Engineer: The target is a DUF1643 domain-containing protein from Mycobacteriaceae: MTNPTGTILTGLISSAVISDCGTYRYRLTRIWDKSKPILAWVMLNPSTADASTDDPTIRRCIAFAKAWGFGGITVINLYALRATDPKQLWQHPDPIGPENDAEIAKVAADHRMLIVIAWGSNATPGRAADVMRILANSHVVALGWTKSGQPRHPLYVRADTPPMRADIPPRRP

The starting binder is a 67-residue minibinder: RRRRRLTMSEFTAALAEFQRAAEELHEIYEKLSRGKKDKNGDLVAKFTKKAKAARRKVREAFEELFR

In silico complex, binder last:
Amino acid sequence: MTNPTGTILTGLISSAVISDCGTYRYRLTRIWDKSKPILAWVMLNPSTADASTDDPTIRRCIAFAKAWGFGGITVINLYALRATDPKQLWQHPDPIGPENDAEIAKVAADHRMLIVIAWGSNATPGRAADVMRILANSHVVALGWTKSGQPRHPLYVRADTPPMRADIPPRRP
Amino acid sequence: RRRRRLTMSEFTAALAEFQRAAEELHEIYEKLSRGKKDKNGDLVAKFTKKAKAARRKVREAFEELFR
């Protein structure tokens, strides 16, 4: 079990849940307005270079959340393995991480969460399906879909893109 | 005739309604999680009924995001 770390700077809260060995980042949180709700993002995997600093992806997630009236973001992942190159995920014996599904479930259990799935085209269909089962009763949206049917990454859509429903309605009888 | 997607302004207004409904539900679940009974369990029963109604409001507000 890892302890969250955080820095408070001018009302900003910055924290992460990282495994003791540093191999996995299960959750990253940024809060700039505690009076407003937090927007959840489900991405592919964390980068090793962005331990708790904002990279372009995190800055884009923050921008969407601010435009939509949220006061923070929390980021979880299909794979908790910290890696800058997605190919490393397929070379590692456990790219998901032993605590990752439990962390995803904590987000899913929070009835206040609006959850944006946005992991892009590199996800395996099996892992994507597993995570969608954890989110089965959650309020899930996406910014669009890739040709392969995966939710688009926030860097590849317009900043004014409205979200679309991602909890697909039941099939007809 | 196809329905037009919400403008960003309309979306943010609908999202604010979703957020209000979700916060109400959260407050109800906070009281239920304490698990305290008042007299013959009436408090738990009242909050269980409120939770059901609040869940419905949250779902309806969520669906309005895509109208």

Where do they meet?

Analyst: The binder's first helix lies against target W68, F70, P37, H111 and R112, and its second against target H139, V141, M164 and R165. Both reach target L114. Every structure and outcome here is a computational prediction, not a laboratory measurement.

Engineer: True or false: H26→D/I28→L would favor binding over the start.

Analyst: False; predicted binding is worse. In the first helix, binder 26 trades its hydrogen bond to target R112 for a salt bridge, while 28 makes no lasting contact. An added charge pair is no guarantee of improvement, and the start remains the current lead.

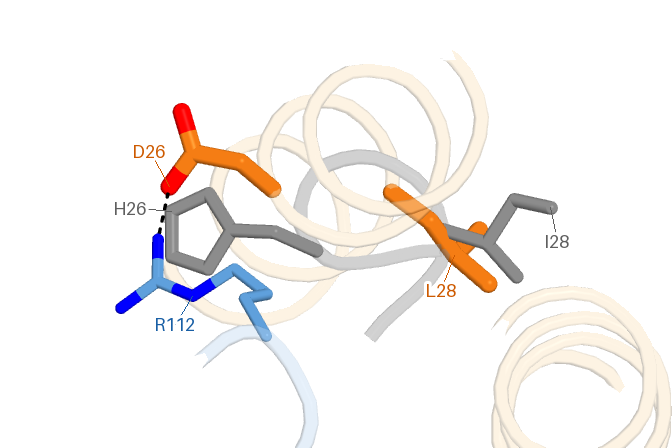
H26→D/I28→L near target R112, with old side chains gray, new ones orange and target residues blue. The close-ups each come from a single predicted structure, whose polar contacts are dashed; some don't hold up in repeat predictions, and the text doesn't count them.

Engineer: Does R5→T/H26→G/F62→W/E63→D make a better or worse binder?

Analyst: Neither; it is predicted to be comparable, so the lead stands. Binder G26 all but loses target R112. In the second helix, W62 extends to target V140 and R165, and D63 pairs with R165. Gains and losses may cancel.

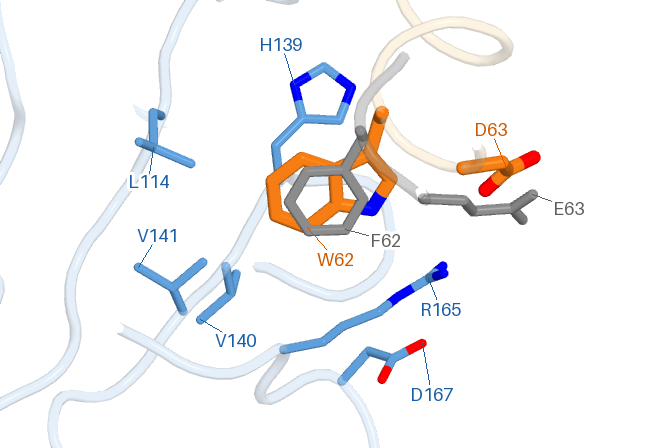
F62→W/E63→D with target L114, H139, V141 and R165.

Engineer: Is T12→K/E23→Y worth keeping?

Analyst: Yes, predicted binding improves greatly, making this the current lead. Binder 12 goes from resting on target W68 to hydrogen-bonding with the A67 backbone, plausibly through lysine's longer reach. Binder 23 gives up its salt bridge to target R112 and lies against S35. Neither first-helix swap can take sole credit.

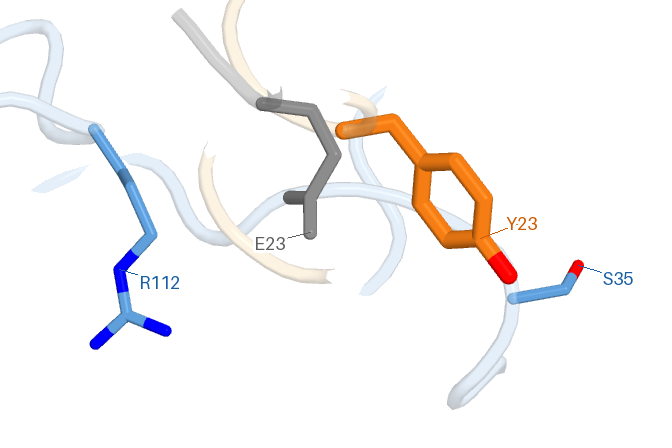
E23→Y with target S35 and R112.

Engineer: True or false: R5→F/Q19→M/R55→Q/F66→W would favor binding over that lead.

Analyst: False; predicted binding is far worse. In the binder's N-terminal loop, F5 loses arginine's hydrogen bonds to the target L143 and P162 backbones, and M19 loses glutamine's to the W68 backbone. Binder Q55 retains target H111 and W66 adds P163, so the missing polar anchors are plausible causes.

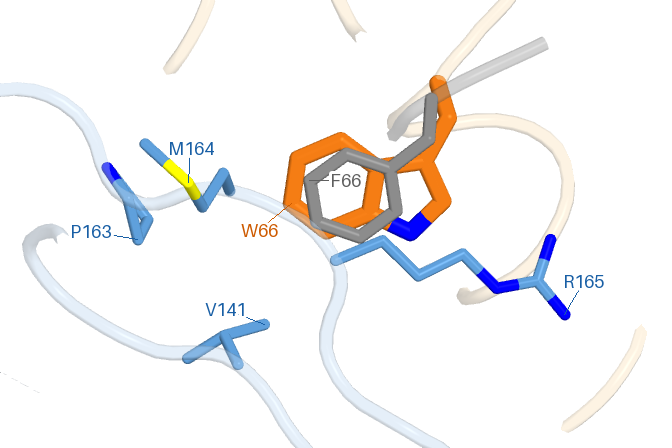
F66→W with target V141, P163, M164 and R165.

Engineer: Is L6→I/M8→H/F11→W/Q19→T better or worse?

Analyst: Worse, by prediction. Binder M8 spans target W68, D160, T161 and P162, whereas H8 keeps only D160. The shorter T19 loses target F70 and the W68 hydrogen bond. Binder I6 and W11 reach target P162 and L114 respectively, apparently without compensating.

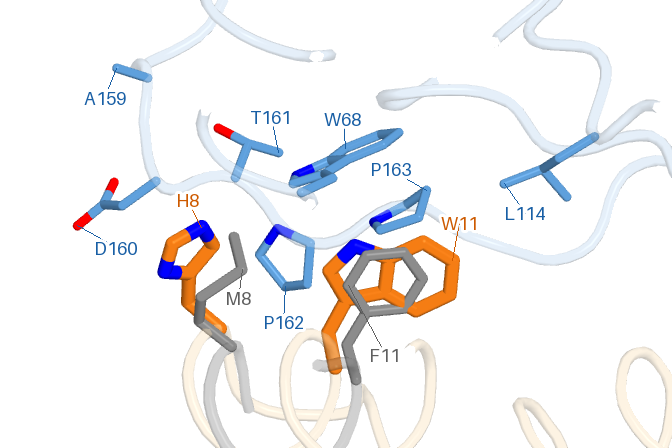
M8→H/F11→W with target W68, L114, D160 and P162.

Engineer: Would R3→W/Q19→R/R55→Q/L65→I be worth adopting?

Analyst: Yes, predicted binding improves, and it becomes the current lead. Binder R19 keeps the hydrogen bond to the target W68 backbone and adds one to G69, as suits a long side chain rich in donors. W3 removes a positive charge near target R165, Q55 stays on H111, and I65 is off the interface. Either the bonding or the reduced repulsion could help.

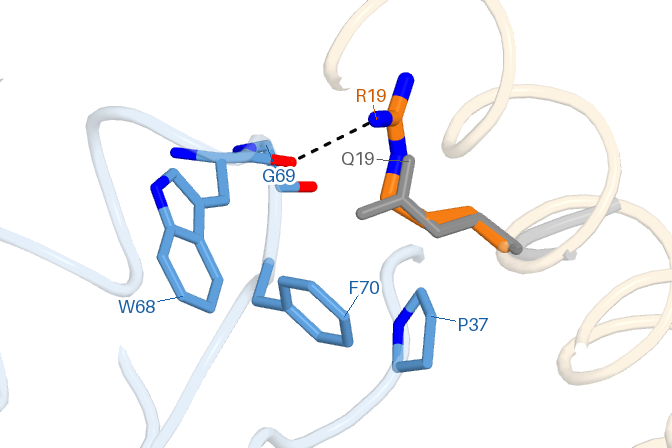
Q19→R with target P37, W68, G69 and F70.

Engineer: True or false: F11→W/A22→E/Y29→L/F66→R would favor binding.

Analyst: False; predicted binding falls sharply, and the pose shifts. Binder R66 loses target V141 and M164 and puts a like charge beside R165, probably a poor fit for this greasy patch. Binder E22 and L29 largely lose target R112, although W11 gains L114 and P162.

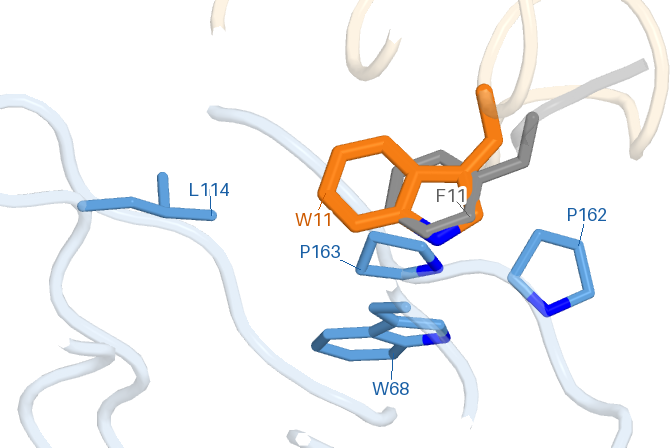
F11→W with target W68, L114, P162 and P163.

Engineer: Does M8→Q/F62→R give a better or worse binder?

Analyst: A far worse one in the prediction, with no reliable placement. In the lead, binder M8 covers target D160 to P162, and F62 nestles among L114, H139, V140 and V141. Polar replacements may suit these packing roles badly.

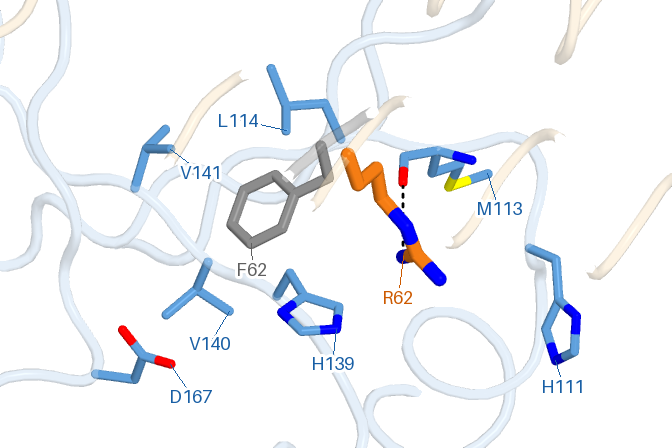
F62→R with target L114, H139, V140 and V141.

Engineer: Is T7→S/F62→W worth keeping?

Analyst: No, predicted binding declines steeply. Binder W62 keeps phenylalanine's partners and adds a hydrogen bond to target D167, but S7 no longer brushes P162, and M8 loses D160 to P162. W62 also appears in the earlier comparable mutant, so its effect may depend on context.

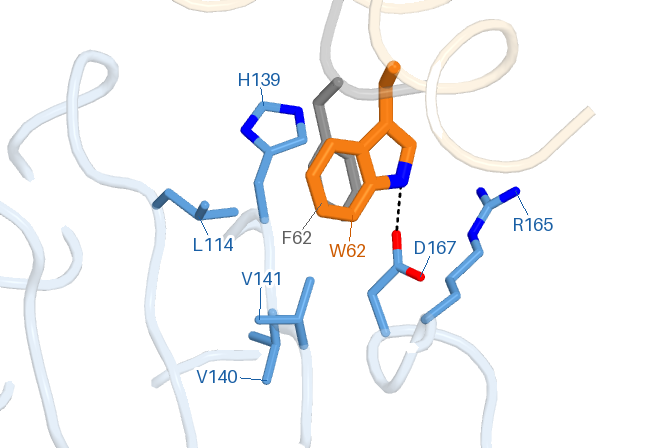
F62→W with target L114, H139, V141 and D167.

Engineer: True or false: F11→M/V58→M/R59→G/F62→Y would favor binding.

Analyst: False; it is predicted to be far worse, and its position is uncertain. Glycine removes binder R59's salt bridge to target D167 and hydrogen bond to the S138 backbone, and may loosen the helix. The other swaps alter side chains seated on target W68, H139 and L114, so no single cause stands out.

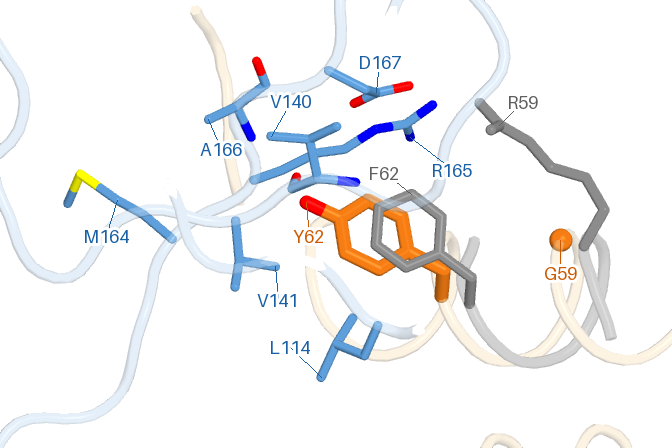
F62→Y/R59→G overlaid on the lead's pose, with target L114, V141, R165 and D167.

Engineer: Is F18→M/Q55→R/F62→G/E63→F better or worse?

Analyst: Far worse in the model, with no dependable binding mode. The mutant removes the binder's F18 and F62 rings from target L114 and H139, plus E63's salt bridge to R165. That likely hollows out the interface.

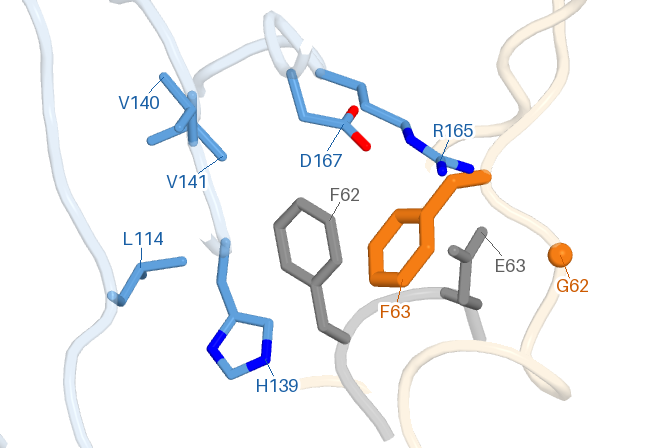
F62→G/E63→F overlaid on the lead's pose, with target L114, H139, V141 and R165.

Engineer: Would K12→G/L15→F/R19→L/A22→Y be worth adopting?

Analyst: No, predicted binding drops greatly, and no trustworthy complex emerges. Binder G12 and L19 lack the side-chain donors that hold the target backbone from A67 to G69. The larger rings at 15 and 22 may also crowd target F70 and P37.

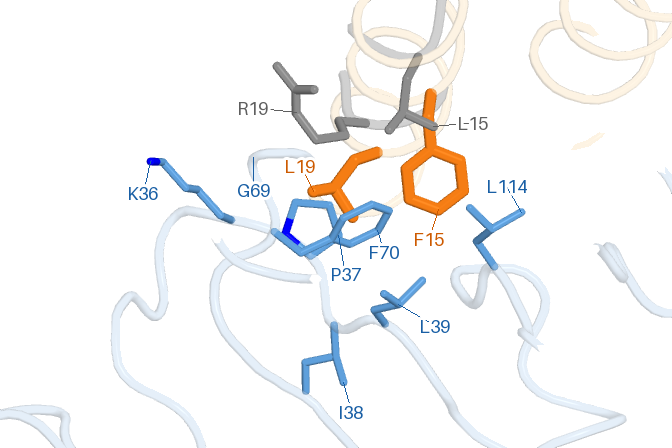
R19→L/L15→F overlaid on the lead's pose, with target P37, G69 and F70.

Engineer: True or false: R5→H/L6→P/G35→A/E63→D would favor binding.

Analyst: True, as predicted, and this becomes the current lead. Binder H5 preserves the hydrogen bond to the target P162 backbone and also lies against P162 and M164, while D63 preserves the R165 salt bridge. P6 and A35 have little or no target contact, but might steady the binder's loop and helix respectively. Their individual shares are unknown.

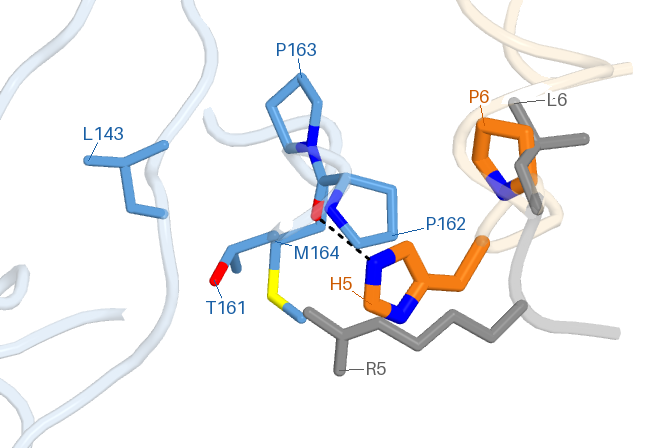
R5→H/L6→P with target P162, P163 and M164.

Engineer: Is M8→R/F11→Y/F62→Y/F66→W better or worse than that lead?

Analyst: It is predicted to be far worse, without a credible pose. Binder M8 and F11 line target P162 and P163, while F62 and F66 share V141. Added charge, hydroxyls and bulk may be too much for these largely nonpolar contacts.

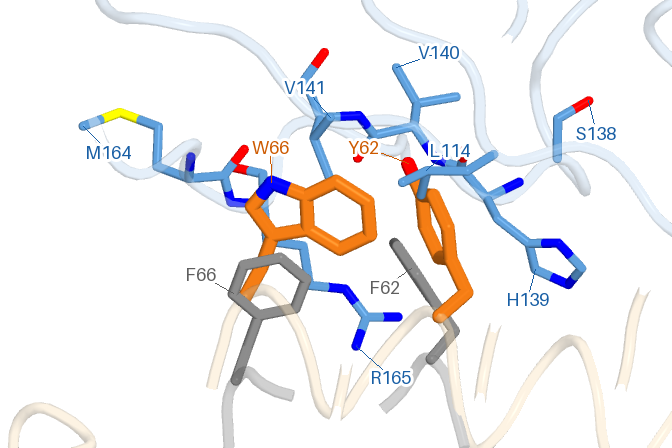
F62→Y/F66→W overlaid on the lead's pose, with target L114, V141, M164 and R165.

Engineer: Is F11→Q/R19→M/L25→Y/V58→M worth keeping?

Analyst: No, predicted binding declines. Binder Q11 leaves target W68, M19 cannot make arginine's hydrogen bond to its backbone, and Y25 loses R112. Binder M58 still meets target H139. A looser hold around W68 is a reasonable explanation.

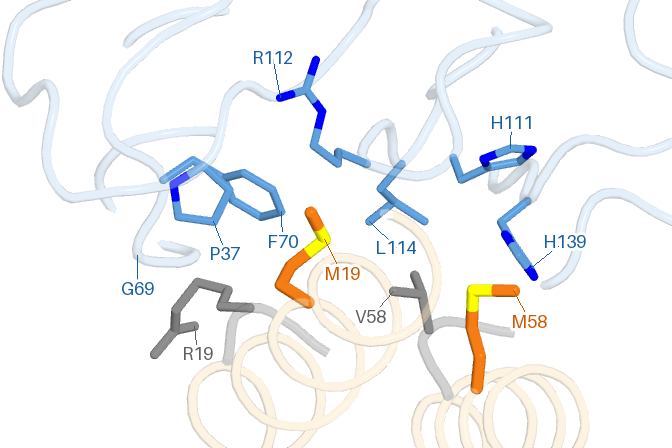
R19→M/V58→M with target P37, G69, F70 and H139.

Engineer: True or false: L25→T/F66→L would favor binding.

Analyst: False; predicted binding is far worse. Binder T25 loses target H111, L66 loses V141, and R59's hydrogen bond to the S138 backbone disappears. The smaller side chains seem unable to span their patches.

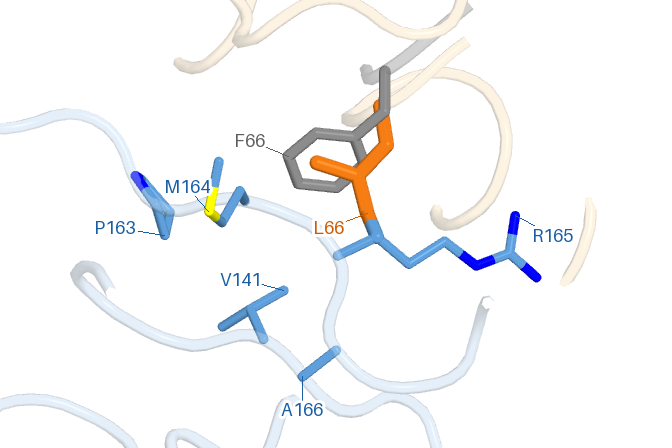
F66→L with target V141, M164 and R165.

Engineer: Which design is best overall?

Analyst: The current lead, combining T12→K/E23→Y, R3→W/Q19→R/R55→Q/L65→I and R5→H/L6→P/G35→A/E63→D. It is predicted to bind far better than the start, with a confidently modelled interface.

Its sequence is: RRWRHPTMSEFKAALAEFRRAAYELHEIYEKLSRAKKDKNGDLVAKFTKKAKAAQRKVREAFDEIFR

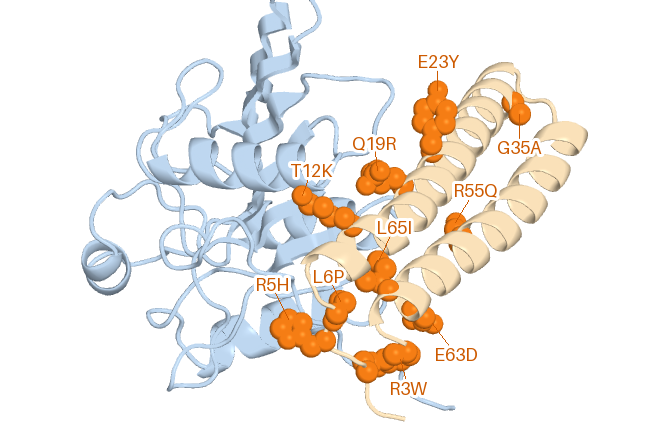
The final complex, with the target pale blue, the binder pale orange and side chains differing from the start as orange spheres.

Engineer: What does this target want from a binder?

Analyst: The predictions favor a nonpolar core: binder F11 and L15 on target W68, F18 and F62 on L114 and H139, F66 on V141 and M164, M8 on P162, and L25 on H111. Around it, they favor hydrogen-bond donors at binder 5, 12 and 19 for the target backbone, Y23 against target S35, R59 toward target D167, and an acid at binder 63 toward target R165.

They disfavor mutants that put charge into the core, shrink or enlarge its rings, or strip those donors. Since the swaps come in groups, these are patterns rather than verdicts on single positions.